A nanobody against a Streptomyces peptidoglycan-binding domain-containing protein

Target, possibly one domain of the full protein: MSGPAAPAAAPSSASSTSASATGSTPQATSWRTSDTLRSGDSGPEVTELQQRLAEASLYTGPMDGTYSESVEDAVRAFQRDRHVRGDPRGAYGPNTRRALESETQEP

Starting nanobody: QVQLQESGGGLVQPGGSLRLSCAASGDISSAYSNGWYRQSPGKQRELVATILRSGDTLHVYSVKGRFTISRENAKNAWYLQMNSLKPEDTGVYYCHAFFGKGRGSWGQGTQVTVSS

In silico complex, binder last:
Amino acid sequence: MSGPAAPAAAPSSASSTSASATGSTPQATSWRTSDTLRSGDSGPEVTELQQRLAEASLYTGPMDGTYSESVEDAVRAFQRDRHVRGDPRGAYGPNTRRALESETQEP
Amino acid sequence: QVQLQESGGGLVQPGGSLRLSCAASGDISSAYSNGWYRQSPGKQRELVATILRSGDTLHVYSVKGRFTISRENAKNAWYLQMNSLKPEDTGVYYCHAFFGKGRGSWGQGTQVTVSS
Repeated sequence: MSGPAAPAAAPSSASSTSASATGSTPQATSWRTSDTLRSGDSGPEVTELQQRLAEASLYTGPMDGTYSESVEDAVRAFQRDRHVRGDPRGAYGPNTRRALESETQEP
Repeated sequence: QVQLQESGGGLVQPGGSLRLSCAASGDISSAYSNGWYRQSPGKQRELVATILRSGDTLHVYSVKGRFTISRENAKNAWYLQMNSLKPEDTGVYYCHAFFGKGRGSWGQGTQVTVSS
């Protein structure tokens, strides 16, 4: 027979009880990269940002995937010059990404 | 595509000045940016300064306070005033105009040599 399927309704806690950190259990959609990149972030999306900023003549630094002060300054200049609204100043949010991707080629 | 021609390069002693000019064959008012790049011996071409459509400028740290980019849209030209030149500023200087999505124009380059 068919018994009632009773999946555990309790919040998941497995990852929060493992290692040393107490945190909320990641949900299936908890994370891929944030919609917004900002100072201190790193990874391949920052590398792509650096390459696009370089194509736009706004960045000339290492393509090291680190959101440095130079990247932040370039993003801020881009937002000001292109009148990008809706993102924090100096952070690469969805509106800034759309604008920059519209004028640069995918690396 | 717009054709670009640099002028104003040459040999100068350390501490001297040069003014580079970039003349465009057509309208530059639609460019997103107008820039100056340089290529030192044995190195890759690097951005030196850029001026944006708004008139805002960016200069790399090594030239801040010494170099000034400027633009005259009515003359389809932009410039790099280079003061307090150092031997490490030696290289070929290229002007560049960015019109978006893979549309860029480069000049042929002008040699700047800073040597005693």

The site comprised target residues A54 to T60, a stretch from D73 to H83, and E101 to Q105, mixing helix and loop and carrying several acidic side chains. Numbering is sequential along each chain, with no antibody scheme applied. All structures and all changes in binding were computed, and none was checked by experiment.

In the starting nanobody, framework residues Y37 and L47 hydrogen-bonded to target S57 and T60, CDR2 lay against target L58, A77, R80 and D81, and CDR3 met target E55, A56 and E103 to Q105. This design was the first template, the best design so far, from which each mutant was made and against which it was judged.

The first mutant, L52I/L58N/K101T, scored far below the template. In CDR2, L52 had packed against target L58 and D81, and the binder's own L58 against target L58 and A77. In CDR3, K101 had lain along target E103 to Q105. The mutant could not be placed reliably, so a loss of nonpolar packing was only a possible cause.

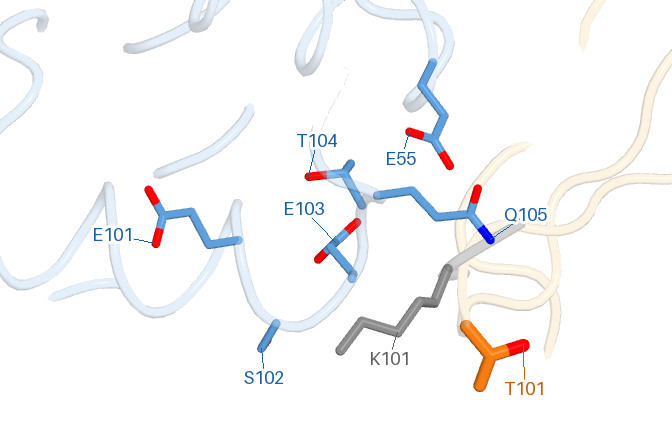
K101T overlaid on the template's pose near target E103 to Q105, with the old side chain gray, the new one orange and target residues blue. Each close-up shows one of several predicted models, with close polar atoms joined by dashes; a bond that most other predictions lack is treated as absent in the text.

With F98H/K101Y in CDR3, computed binding went down sharply. H98 kept the phenylalanine's packing on target E55 and A56 and added hydrogen bonds to the E55 backbone and to E103. Y101 retained the backbone bond to E103 but lost the packing along E103 to Q105, and binder D56 came close to the like-charged target D81. These costs may have outweighed the new bonds.

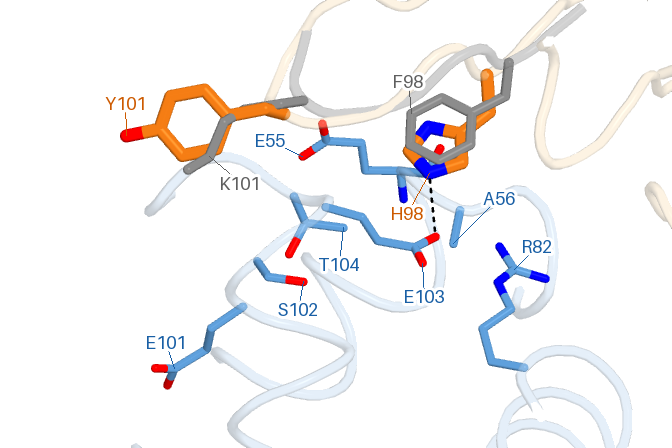
F98H and K101Y near target E55, A56 and E103.

L52R/S54N in CDR2 brought a large predicted loss. S54 had hydrogen-bonded to target D81 through both backbone and side chain, with L52 packed alongside. No dependable pose emerged; the larger residues may have crowded the aspartate, despite arginine's complementary charge.

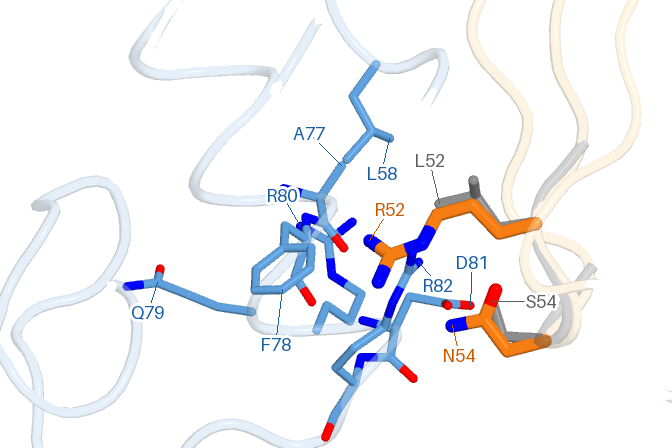
L52R and S54N overlaid on the template's pose near target L58 and D81.

G100R/K101L/G102Y was much less likely to bind, by the model. In the template's CDR3, G100 grazed target E103 and the G102 backbone bonded to target E55. The mutant's position was uncertain, but glycine permits backbone angles that other residues resist, and replacing two could have reshaped the loop.

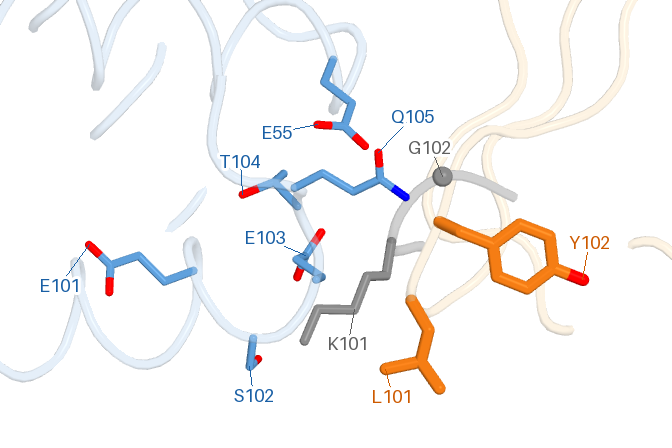
K101L and G102Y overlaid on the template's pose near target E55 and E103 to Q105.

For Y32V/T50I/G100N, the predicted effect was strongly negative. Y32 in CDR1 had rested on target R82 and E103, and T50 in CDR2 on target S57. Without a trustworthy pose, the smaller valine, the bulkier isoleucine and the lost CDR3 glycine could not be told apart as causes.

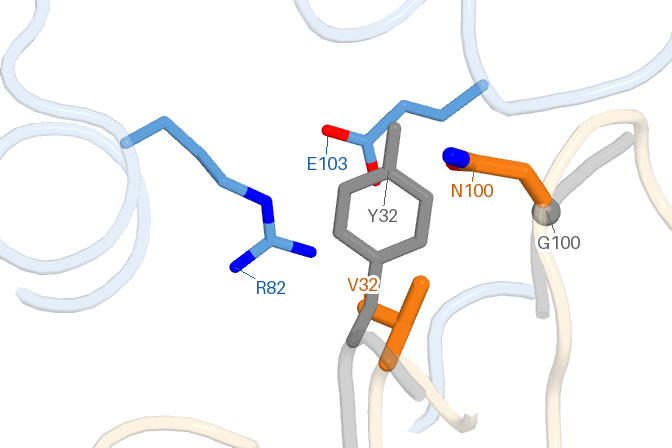
Y32V and G100N near target R82 and E103.

T50I/S54D also scored far below the template. Its contacts could not be established, but aspartate would replace a hydroxyl bonded to target D81 with a like charge, and isoleucine would add nonpolar bulk beside target S57.

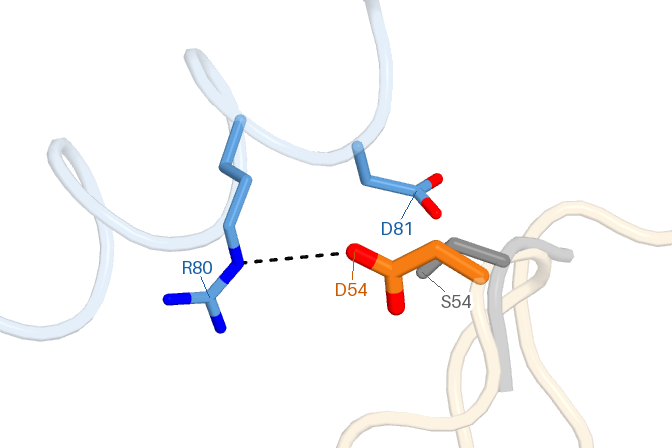
S54D near target R80 and D81.

Computed binding fell steeply with F98K/G102R. Both mutations put positive charge near target E55, yet no reliable complex was found. Charge alone apparently could not replace the ring packed on E55 and A56 together with the glycine bonded to E55.

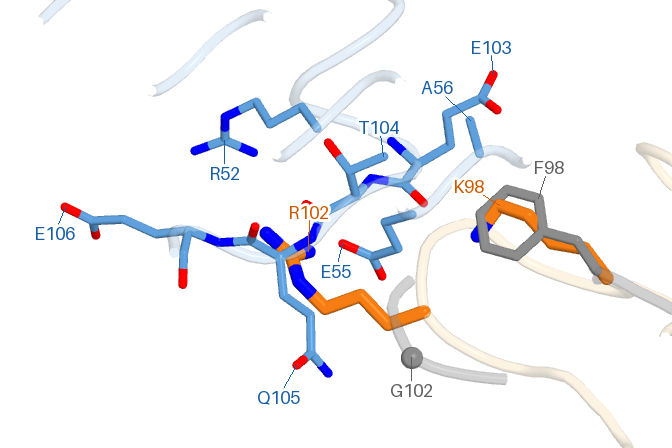
F98K and G102R overlaid on the template's pose near target E55, A56 and E103.

F98L/G100R/G102E gave another large predicted loss, with the pose unresolved. Leucine kept position 98 nonpolar but lacked the flat ring, both CDR3 glycines were gone, and the new glutamate risked repulsion from target E55.

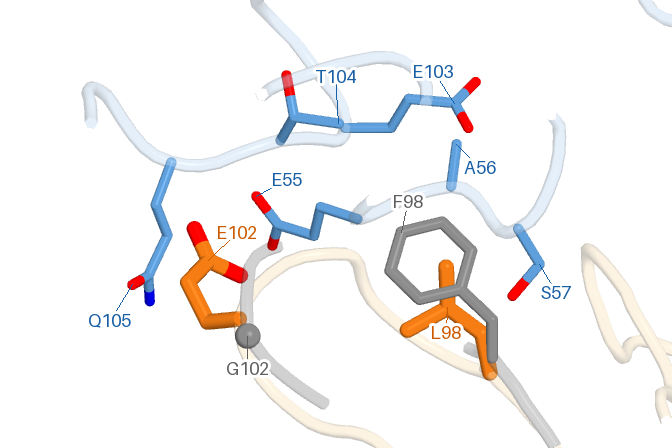
F98L and G102E overlaid on the template's pose near target E55, A56 and E103.

Y32G/S33T in CDR1 scored far above the template. Where S33 had only brushed target A56 and S57, T33 hydrogen-bonded to the A56 backbone and packed on target L58. G32 gave up the tyrosine's packing on R82 and E103, while the backbone of binder R53 gained a bond to target D81, although its charge approached target R82. Threonine's extra methyl and the room left by tyrosine may together have let the loops settle closer. This mutant became the template.

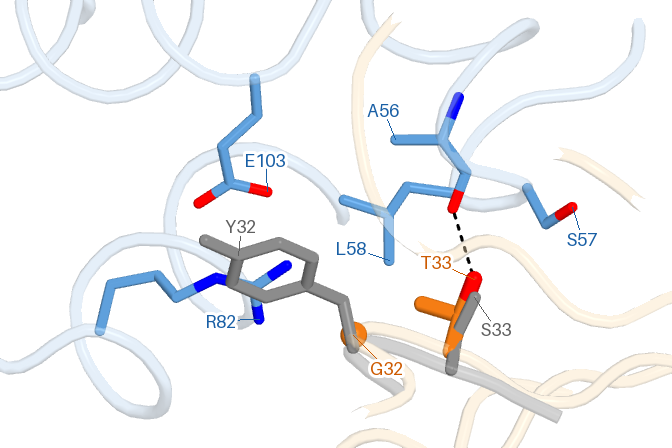
Y32G and S33T near target A56, L58, R82 and E103.

With T33G/T50I, the predicted effect was heavily negative. Both threonines had bonded to the target backbone, T33 at A56 and T50 at S57. The mutant had no credible pose, and neither replacement offered a hydroxyl to that stretch.

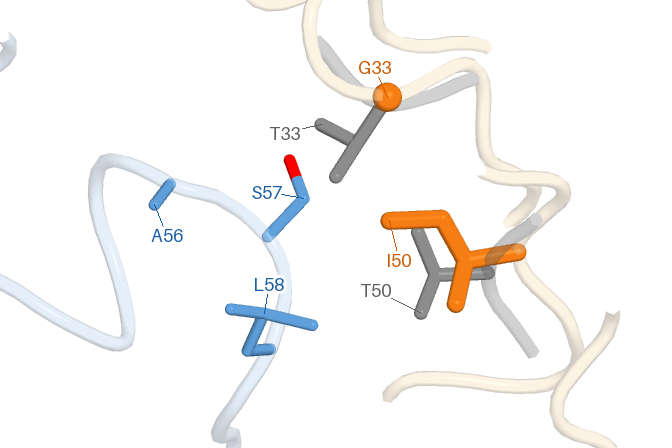
T33G and T50I near target A56, S57 and L58.

L52A/G100V was far less likely to bind, by the model. L52 now packed on target L58, A77 and D81, a span too wide for alanine, and valine could have stiffened CDR3. Both explanations were tentative, since the placement was unreliable.

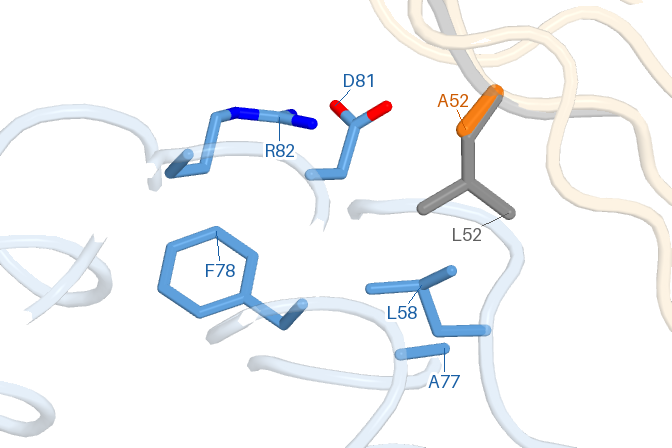
L52A overlaid on the template's pose near target L58, A77 and D81.

G32F/T50A/R53Y produced a predicted gain. F32 packed on target E103, and Y53 kept the backbone bond to target D81 while removing the positive charge beside target R82. A50 gave up the hydrogen bond to target S57, so that bond was dispensable in this combination. Nearby, binder T33 shifted its packing from target L58 to S57, L52 left target A77, and Y37 gained packing on target T60. Ring packing and relief of repulsion were plausible contributors, though neither was isolated. All three mutations were carried into the new template.

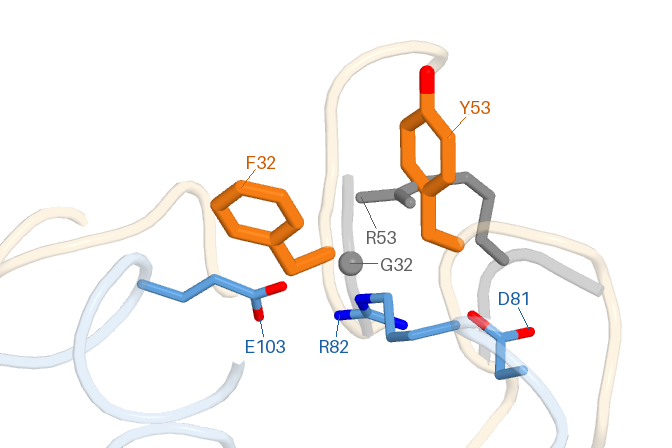
G32F and R53Y near target D81, R82 and E103.

Computed binding went down with F32Y/D56L/F98W. Y32 reached target R82 as well as E103, and W98 added a bond to the target E55 backbone and packing on E103 and T104. In CDR2, L56 removed the like charge beside target D81 and reached A77, but lost the aspartate's backbone bond to D81. Binder S54 also rearranged against D81, and L47 lost its packing on target S57. The contacts did not clearly explain the decline, but the larger rings brought no net benefit in this combination.

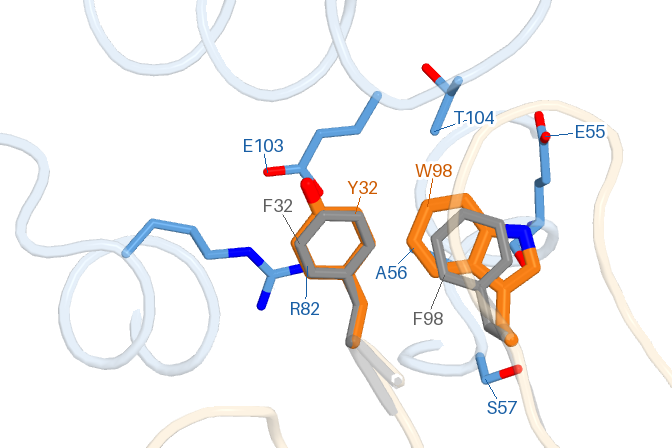
F32Y and F98W near target E55, A56, R82 and E103, with the template overlaid on the mutant's pose.

F32R/S54G/F98I scored well below the template, by a large margin. It removed the rings resting on target E103 and on E55 and A56, along with the serine side chain against target D81. No firm pose remained to show which mattered most.

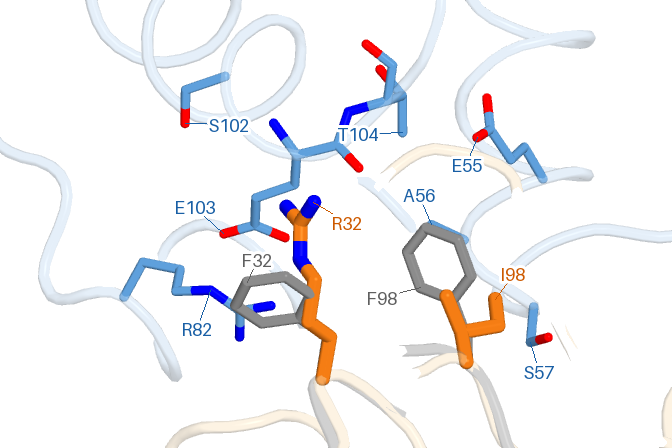
F32R and F98I overlaid on the template's pose near target E55, A56, R82 and E103.

A large predicted loss followed F32R/L52H/G100S, for which no pose was convincing. Arginine could have paired with target E103 but might equally have been repelled by target R82, and histidine brought a polar ring to the place where leucine had packed on target L58.

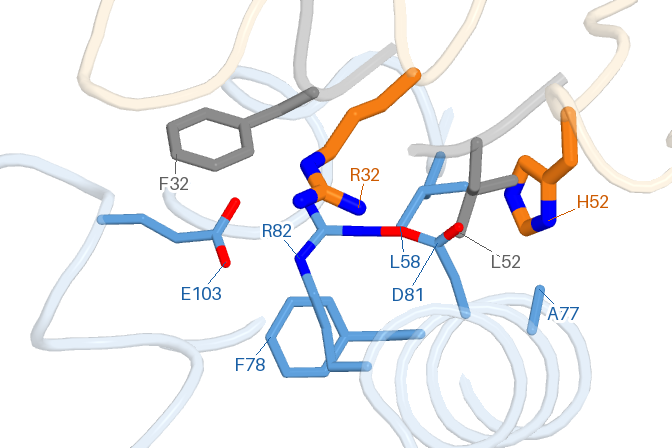
F32R and L52H near target L58, D81, R82 and E103.

For Y53E/S54P, computed binding dropped greatly. Both original residues had bonded to target D81 through their backbones. The new contacts were uncertain, but proline has no amide hydrogen to donate, and glutamate would add negative charge near D81.

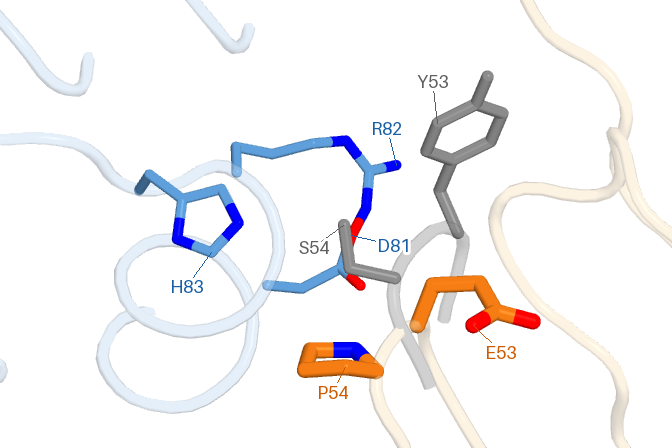
Y53E and S54P near target D81, R82 and H83.

The model rated F32S/S54N/F98R much less likely to bind and could not place it with confidence. Polar residues replaced the rings on target E103 and on E55 and A56, while asparagine may have been too large for the serine's place against target D81.

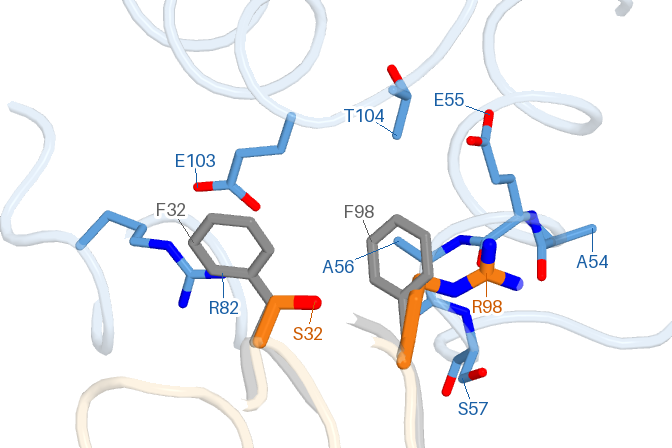
F32S and F98R overlaid on the template's pose near target E55, A56, R82 and E103.

A50M/F98E had a strongly negative predicted effect and no settled pose. Methionine may have overfilled the space where alanine lightly touched target S57 and L58, and glutamate exchanged the ring on target E55 for a like charge.

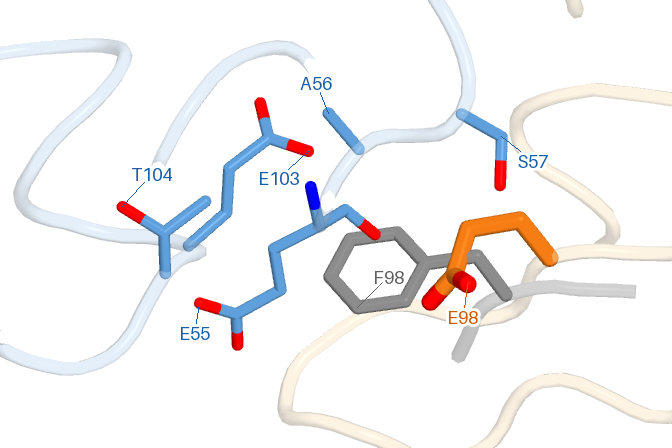
F98E near target E55, A56 and E103.

The best design overall carried Y32F, S33T, T50A and R53Y relative to the start. It scored far above the starting nanobody, and its interface was predicted with confidence.

Final nanobody: QVQLQESGGGLVQPGGSLRLSCAASGDISSAFTNGWYRQSPGKQRELVAAILYSGDTLHVYSVKGRFTISRENAKNAWYLQMNSLKPEDTGVYYCHAFFGKGRGSWGQGTQVTVSS

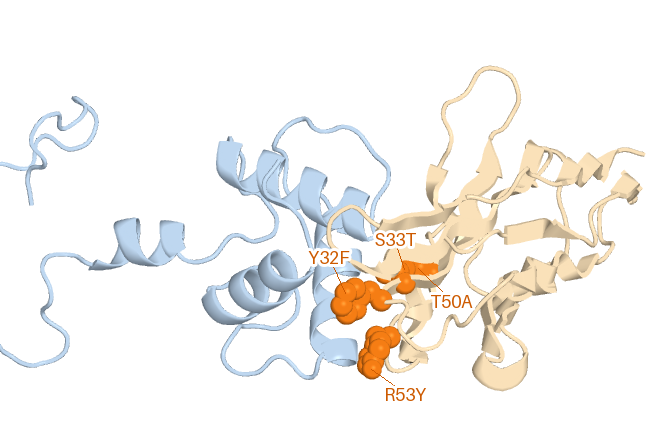
The final complex, with the target pale blue, the binder pale orange and side chains that differ from the start as orange spheres.

The predictions favored a binder that met this partly acidic site with packing and hydrogen bonds, many involving the backbone. Target A56 to T60 was held by binder T33, Y37, L47 and H96, with a small residue preferred at position 50. Binder L52 and L58 supplied nonpolar cover for target L58, while the backbone of binder residues 53 to 56 gathered around target D81, with a small serine at 54 and uncharged tyrosine at 53. Phenylalanine suited position 98, over target E55 and A56, and position 32, over target E103, although glycine also served at 32. In CDR3, the model favored K101 lying along target E103 and T104, flanked by glycines.

Because mutations always came in groups, these preferences remained inferences. The predictions argued against bulk at positions 50 and 54, new acidic residues facing target E55 or D81, and replacing L52, F98 or the CDR3 glycines, even with basic residues that appeared to complement the target's charge.